Side-chain edits in a nanobody against 3-hydroxybutyrate dehydrogenase

The target is a bacterial 3-hydroxybutyrate dehydrogenase.

Target sequence: MDVVNSRVAVITGAARGIGWELAKKFAEHGAKVALIDLHQTAVNEAVELLRCEGTEALGVACDVTSEAQLKAAIDQTVQQFERIDIFINNAGLQYVSMIEEFPTEKFEQLIRVMLIAPFMAIKHVFPIMKKQKYGRIINMASINGLVGFAGKAAYNSAKHGVIGLTKVAALEAAPYGITVNALCPGYVDTPLFVIN

Starting nanobody, numbered sequentially along the chain: QVQLQESGGGLVQPGGSLRLSCAASGFNFDDYLIYWVRQAPEKGLEWVSTIGVILGGTYYKESVKGRFTVSRDNAKNTLYLQMNSLKPEDAAQYYCATRKLTSYKPGPEYRGQGTQVTVSS

Backbone model:
């Protein structure tokens, strides 16, 4: 059997939690995986764990709120794997506080990680995917993108905003064979559902 | 300098058990992944099991899940492989291997001399 091109999946927040589980799942299905996360040592171990099972993997320690670092991670992925088929915006943070006590800088930080960073990722990956005439972009959302929760002003705002970004990006991407979706991770016993 | 010494191999009947040990030294455990590989006669190297250092967790080749258990003793820098319900297809030279954690291309793999596991009735 000839080896066909594996799909190339890029995942932010990939060395922990849902991001790590997604990276393992893509690897199980024969994808090449680029793992992006903030901490170099966690990224390095995640890559080696995937390599043990024969997966081609690349890891980049990257602050996704830095457009320069995020662009460099995207460029490095193309240099290594020559394409990006799937991009998952999964990096996230939480900070809980009532609004009048919510530090403005924490609010800004959460917006940057969970709304602005997905925007910057789409901005830099779209030219690549448009040239390919293929792409799948997934923005990890939350039930917080649909309803409000006390104490979660920044998280809730970012997750609502990322749904709006998803809709705009999907409209722009459709003529090029690219899809952009928001996924709301369910409870352990509930299915994920897509918002477009 | 990286040093790996395997022990605990031997002859066992089908369904039997063995416990392999790998004494490791000469490197910082936080910077390396340590794992078990095996090689049967006239076959290539086959990854068997590993344990995560930073992320945690134990990982197994599908054919050994539920039968093999990997563990480590951090105080002794020793990796173990408990092999239960051994089958003839598990017979191989078993190696402890290590590779530096890297984000880009894999670095060199270091292996010990290995220990023989033979399964026969």
């Amino acid at each position: 059997m000839d080896v066909v091109n594996s799909r190339v999946a890029v995942i932010t927040g990939a060395a922990r939690g849902i991001g790590w589980e997604l990276a393992k799942k893509f690897a199980e299905h024969g994808a090449k995986v680029a793992l992006i996360d903030l901490h170099q040592t966690a990224v390095n171990e995640a890559v080696e764990l995937l390599r043990c099972e024969g997966t081609e993997a690349l890891g980049v320690a990257c602050d996704v709120t830095s457009e320069a670092q995020l662009k460099a991670a995207i460029d490095q992925t193309v240099q290594q794997f020559e394409r990006i088929d799937i991009f998952i915006n999964n990096a996230g943070l939480q900070y809980v506080s009532m609004i009048e006590e919510f530090p403005t800088e924490k609010f800004e930080q959460l917006i940057r990680v969970m709304l602005i960073a997905p925007f910057m990722a789409i901005k830099h990956v779209f030219p690549i995917m448009k040239k390919q005439k293929y792409g799948r972009i997934i923005n990890m959302a939350s039930i917080n993108g649909l309803v409000g929760f006390a104490g979660k002003a920044a998280y809730n705002s970012a997750k609502h905003g990322v749904i709006g970004l998803t809709k705009v990006a999907a409209l722009e991407a459709a003529p090029y064979g690219i899809t952009v979706n928001a996924l709301c991770p369910g409870y352990v016993d509930t299915p994920l559902f897509v918002i477009n | 300098q990286v040093q790996l010494q395997e022990s605990g191999g031997g002859l066992v009947q089908p369904g039997g058990s063995l416990r392999l040990s790998c004494a490791a030294s000469g490197f910082n455990f936080d910077d390396y992944l340590i794992y078990w590989v095996r090689q049967a006669p006239e076959k290539g190297l086959e990854w068997v099991s590993t344990i995560g250092v930073i992320l945690g967790g134990t990982y197994y080749k599908e054919s050994v899940k539920g039968r093999f258990t990997v563990s480590r003793d951090n105080a002794k820098n020793t990796l173990y492989l408990q092999m239960n319900s051994l089958k003839p297809e598990d017979a191989a030279q078993y190696y402890c291997a290590t590779r530096k954690l890297t984000s880009y291309k894999p670095g060199p793999e270091y292996r010990g001399q290995g220990t023989q596991v033979t399964v026969s009735s």

All structures and binding effects described here come from computation, not from measurement.

1. What does serine in place of the binder's Thr102 do? This CDR3 threonine hydrogen-bonds to the target's Arg51. Predicted affinity is about the same, and the starting design remains the parent sequence, on which the next edits are made. Ser102 only grazes the target's Thr41, while the binder's Leu101 gains a backbone hydrogen bond to target Asn44. The bonds from position 102 to Arg51 therefore seem replaceable.

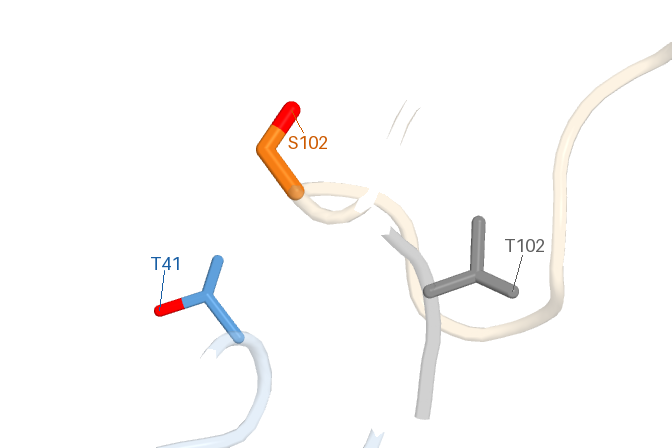
Serine in place of Thr102 near target Thr41, with the old binder laid onto the new pose, the old side chain gray, the new one orange and the target blue. Here and below, any dashes link polar atoms that lie close in one sampled model; the text follows the consensus of the predictions, so the two can differ.

2. How does the binder fare with aspartate in place of Gly52, phenylalanine in place of Tyr104 and glutamate in place of Pro106? Gly52 in CDR2 just brushes the target's Glu45; in CDR3, Tyr104 contacts target Arg51 and Leu58, and Pro106 rests against Arg51. The result is a large predicted loss, and the edits are dropped. No reliable bound arrangement emerges. Two new negative charges may be repelled by the target's Glu45 and Glu48, though no edit is tested alone.

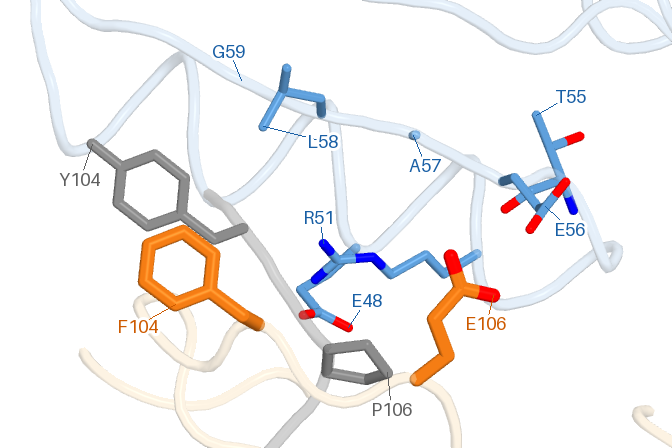
Phenylalanine in place of Tyr104 and glutamate in place of Pro106, laid onto the parent's pose beside target Glu48, Arg51 and Leu58.

3. What follows from histidine in place of Leu33, asparagine in place of Ile54 and glutamine in place of Pro106? The binder's Leu33, in CDR1, lies against target Glu48 and Leu49; its Ile54, in CDR2, covers target Thr41, Ala42 and Glu45; and its Pro106 meets target Arg51. Predicted affinity is far lower, so the parent sequence stays. The variant cannot be placed with confidence. Each edit makes a nonpolar contact residue polar, which probably raises the cost of burying it.

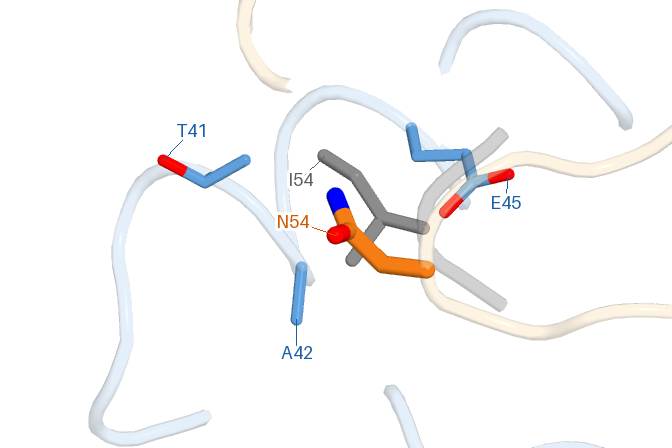
Asparagine in place of Ile54, with target Thr41, Ala42 and Glu45.

4. What happens with lysine in place of the binder's Leu55? This CDR2 leucine nestles among the target's Ala15, Trp20, Glu45 and Ala46, with a backbone hydrogen bond to Glu45. The edit brings a large predicted loss and is discarded. There is no dependable pose to inspect, but the likely problem is a charge in a mostly hydrophobic pocket, even with a glutamate close by.

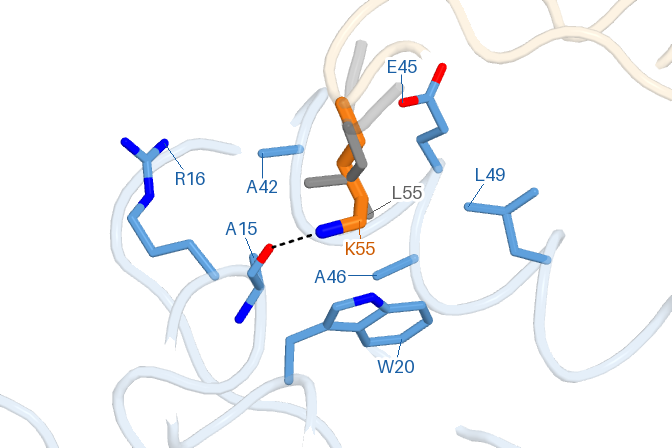
Lysine in place of Leu55, among target Ala15, Trp20, Glu45 and Ala46.

5. And what about valine in place of the same Leu55, with its contacts to target Ala15, Trp20, Glu45 and Ala46? Predicted affinity is essentially unchanged, and the parent sequence keeps leucine. Valine no longer reaches Ala15, but it holds the other contacts, including the backbone bond, and adds the target's Leu49. The pocket appears to accept either branched aliphatic side chain.

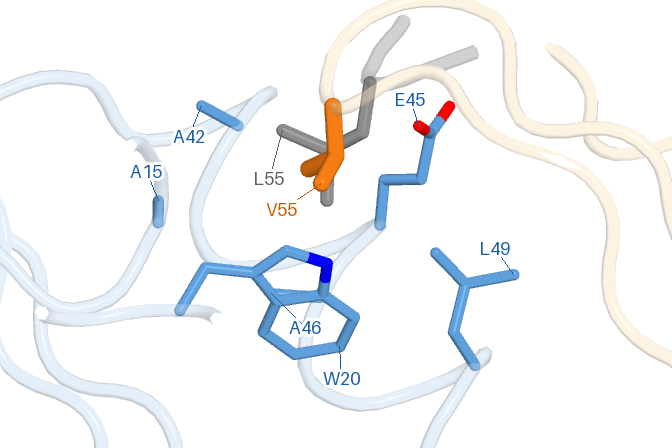
Valine in place of Leu55, with target Ala15, Trp20, Ala46 and Leu49.

6. What is the effect of tyrosine in place of both Gly52 and Leu55, with valine in place of Pro106? These binder residues respectively skim the target's Glu45, fill the pocket by its Trp20 and lean on its Arg51. A large predicted loss leaves the parent sequence as it is. No convincing complex is modelled. Two aromatic rings may crowd CDR2 where it approaches the target, although the edit at 106 could also contribute.

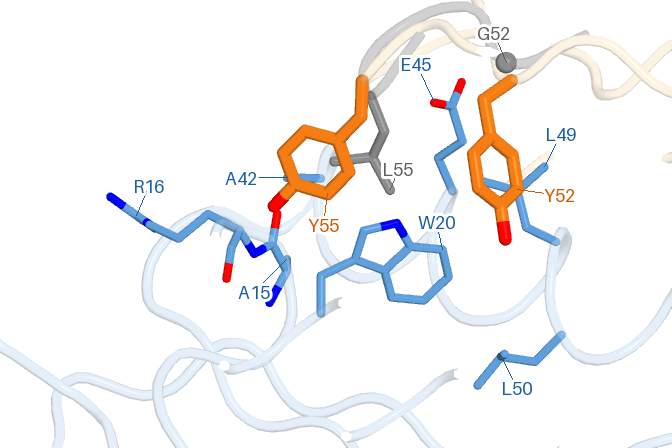
Tyrosine in place of Leu55 and Gly52, laid onto the parent's pose near target Trp20, Glu45 and Leu49.

7. What comes of phenylalanine in place of Leu33 and glutamine in place of Val53? The binder's Leu33 touches target Glu48 and Leu49, and its Val53, in CDR2, makes a backbone hydrogen bond to target Glu45. Predicted affinity is higher, and this variant becomes the parent sequence. Phe33 spans Glu45, Glu48 and Leu49 on the target helix, Gln53 keeps the backbone bond, and the binder's Ser103 lets go of target Gly59. The ring's broader coverage is a plausible cause, but this trial cannot separate the two edits.

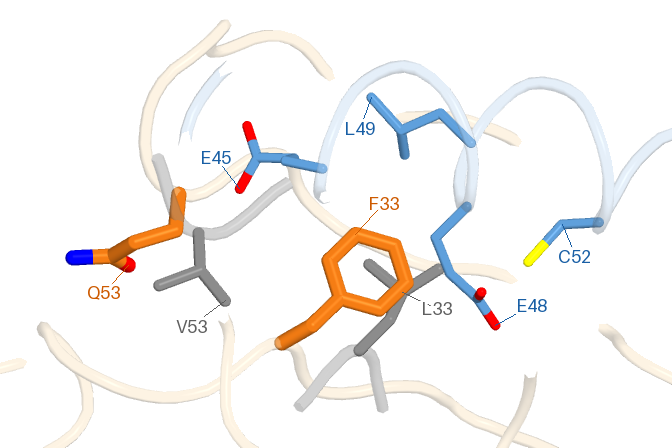
Phenylalanine in place of Leu33 and glutamine in place of Val53, with target Glu45, Glu48, Leu49 and Cys52.

8. How do phenylalanine in place of Tyr59, leucine in place of Arg99 and tyrosine in place of Thr102 affect the binder? Tyr59 in CDR2 sits against the target's Leu49; in CDR3, Arg99 forms a salt bridge with target Glu48, and Thr102 now only grazes target Thr41 and Asn44. Together they give a predicted loss and are not kept. Phe59 adds target Lys24, Tyr102 settles on Thr41, and Leu99 still touches Glu48 but cannot pair with its charge. The lost salt bridge may outweigh the added contacts.

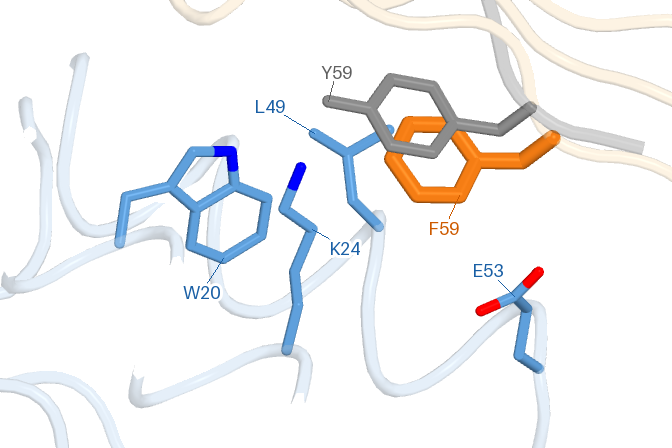
Phenylalanine in place of Tyr59, with target Trp20, Lys24, Leu49 and Glu53.

9. What does glycine in place of the binder's Ser103 do? In the parent sequence, this CDR3 serine makes only glancing contact with the target's Asn44. The edit yields a predicted gain and is carried forward. Gly103 forms a backbone hydrogen bond to Asn44, and its neighbours engage too: Tyr104 hydrogen-bonds to target Gln40 and Gln76, and Pro106 rests on Asn44. Glycine allows backbone angles that other residues resist, which probably lets the loop fit the helix more closely.

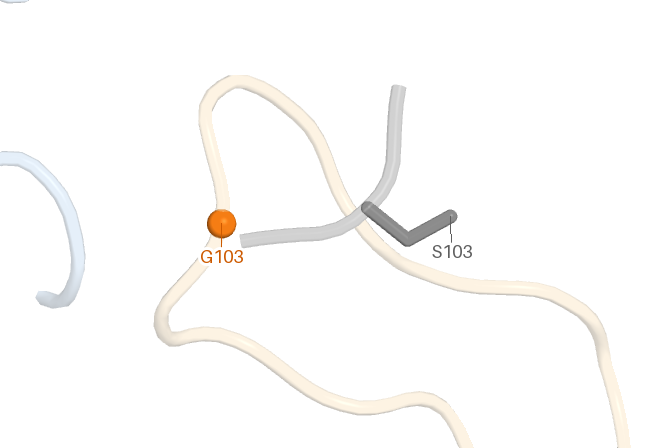
Glycine in place of Ser103, with the old binder laid onto the new pose.

10. What if the binder has glycine in place of Phe33, tyrosine in place of Arg99 and arginine in place of Lys105? Phe33 now covers the target's Glu48, Leu49 and Cys52, Arg99 pairs with Glu48, and Lys105 in CDR3 scarcely reaches target Asn44. Predicted affinity is much lower, and the parent sequence stands. The variant has no trustworthy pose. Removing both the ring and the salt bridge plausibly undoes the hold around Glu48.

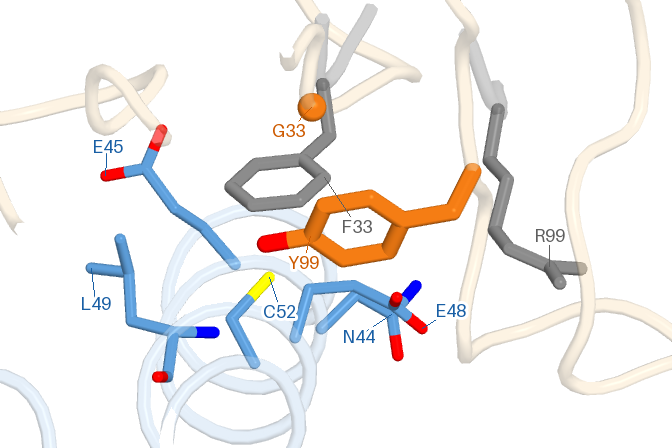
Glycine in place of Phe33 and tyrosine in place of Arg99, laid onto the parent's pose by target Glu48, Leu49 and Cys52.

11. Where does leucine in place of both Phe33 and Gln53, with alanine in place of Gly103, leave the binder? The ring lies on target Glu48, Leu49 and Cys52, while Gln53 and Gly103 make backbone bonds to target Glu45 and Asn44 respectively. The predicted loss is large, and none of the edits is retained. Leu33 touches only Glu45 and Glu48, Leu53 keeps its bond, and Ala103 trades its bond for contact with target Gln40. Reduced helix coverage and a shifted CDR3 may both contribute.

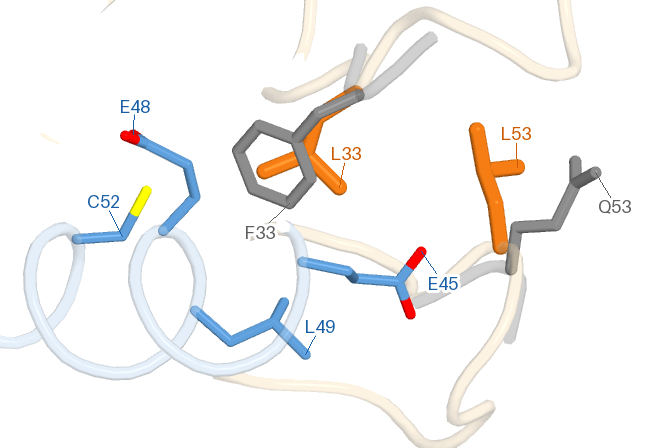
Leucine in place of Phe33 and Gln53, with target Glu45, Glu48, Leu49 and Cys52.

12. What does leucine in place of Phe33 do alone? It replaces the binder's ring over target Glu48, Leu49 and Cys52. Predicted affinity is far lower, so phenylalanine stays. Leucine retains Glu48 and Leu49 but misses Cys52, and the binder's Leu55 and Tyr104 lose contacts as well. New contacts elsewhere evidently do not compensate. This isolates the value of Phe33, whose broad face probably helps seat the other loops.

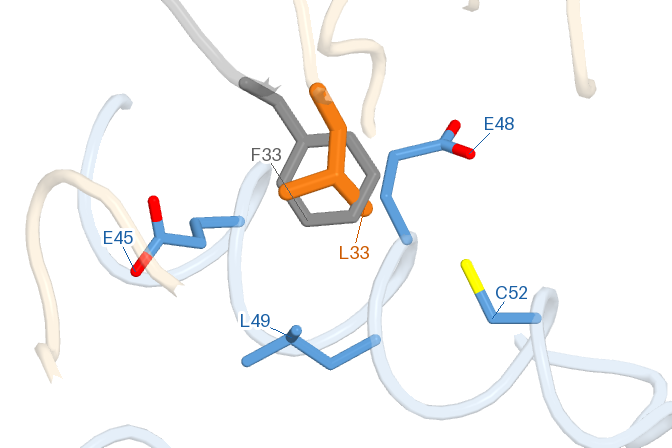
Leucine in place of Phe33, beside target Glu48, Leu49 and Cys52.

13. How does the binder respond to leucine in place of Ile54 and proline in place of Leu101? Ile54 lies against target Thr41, Ala42 and Glu45, and Leu101 in CDR3 against target Asn44 and Glu45, each with a backbone hydrogen bond. The pair is set aside after a large predicted loss. No clear binding pose is found. Proline restricts the backbone and lacks an amide hydrogen, so it may disrupt the bond to Asn44; the altered branching at 54 could matter too.

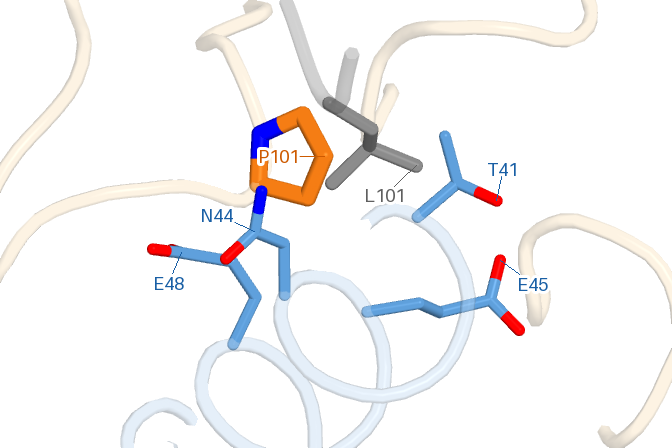
Proline in place of Leu101, laid onto the parent's pose near target Thr41, Asn44 and Glu45.

14. What results from serine in place of Gly52 and valine in place of both Gln53 and Leu55? In the binder's CDR2, Gly52 hardly meets the target's Glu45, the other two make backbone bonds to it, and Leu55 fills the pocket by target Trp20. There is a predicted gain, making this the new parent sequence. Ser52 adds a hydrogen bond to Glu45, both valines keep the backbone bonds, and the binder's Tyr59 now touches and hydrogen-bonds to Trp20. A small hydroxyl suits a nearby carboxylate, and valine at 55 was neutral earlier, so serine is a plausible but unproven source of the gain.

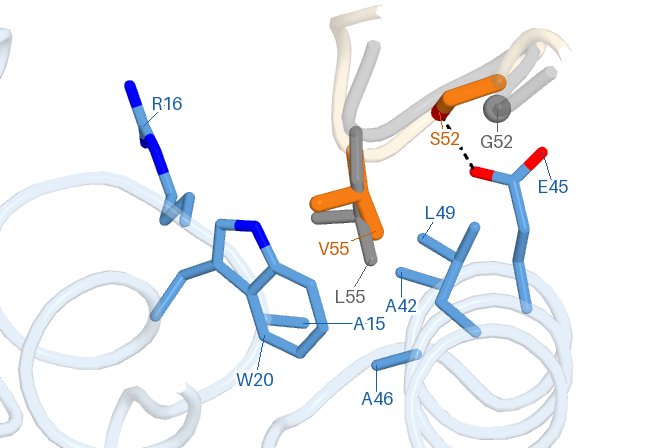
Valine in place of Leu55 and serine in place of Gly52, with target Trp20, Glu45, Ala46 and Leu49.

15. What happens with leucine in place of Val55 and serine in place of both Arg99 and Gly103? The binder's Val55 contacts target Trp20, Glu45, Ala46 and Leu49, its Arg99 pairs with target Glu48, and its Gly103 bonds to target Asn44. Predicted affinity is far lower, and the parent sequence is unchanged. Leu55 fits the pocket and reaches target Ala15, but neither serine holds a lasting contact, and the binder's Tyr104 and Pro106 lose contacts too. Since leucine was tolerated before, the CDR3 edits are the likelier cause.

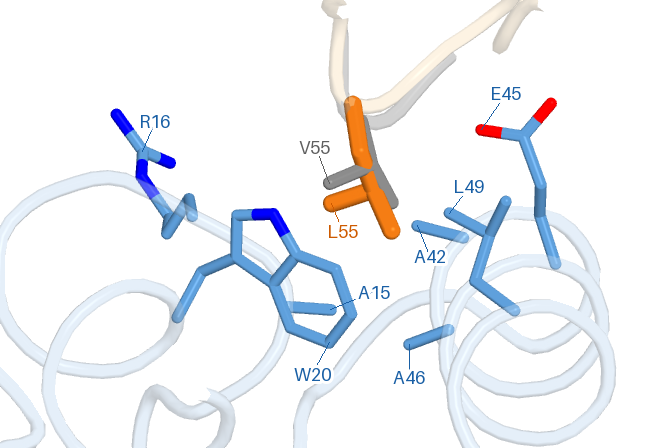
Leucine in place of Val55, among target Ala15, Trp20, Ala46 and Leu49.

The best design overall comes from trial 14, with a confidently modelled interface and far higher predicted affinity than the start. It carries phenylalanine in place of Leu33, serine in place of Gly52, valine in place of Leu55 and glycine in place of Ser103.

Final sequence: QVQLQESGGGLVQPGGSLRLSCAASGFNFDDYFIYWVRQAPEKGLEWVSTISVIVGGTYYKESVKGRFTVSRDNAKNTLYLQMNSLKPEDAAQYYCATRKLTGYKPGPEYRGQGTQVTVSS

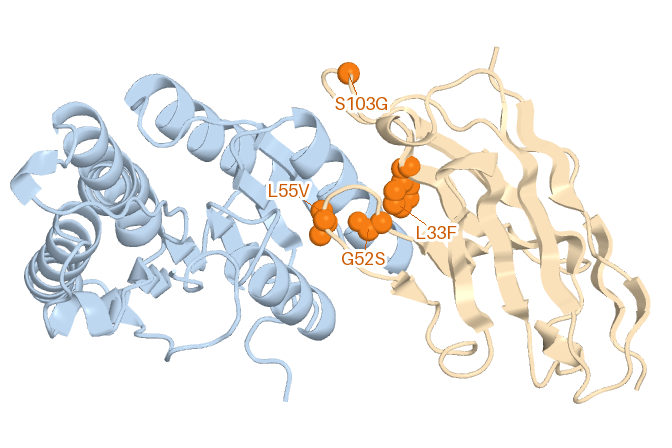
The whole final complex, with the target pale blue, the binder pale orange and the side chains that differ from the start as orange spheres.

The predictions favor a binder that grips the target helix from Gln40 to Glu53, with phenylalanine at binder position 33 lying across it. In CDR2, they favor Ser52 and the backbone of residues 53 to 55 bonding to target Glu45, Ile54 against target Thr41 and Ala42, and valine or leucine at 55 beside target Trp20. The binder's Tyr59 also meets Trp20, and its framework Trp47 covers target Cys52 and Glu53. In CDR3, they favor Arg99 paired with target Glu48, and Leu101 and a flexible Gly103 bonding to target Asn44.

The clearest things to avoid are lysine at binder position 55 and shrinking the ring at 33 to leucine, and serine at 103 is less favorable than glycine. On the weaker evidence of combined edits, the predictions also disfavor added acidic residues, bulky rings at 52 and 55, polar replacements at 33 and 54, proline at 101 and loss of the positive charge at 99.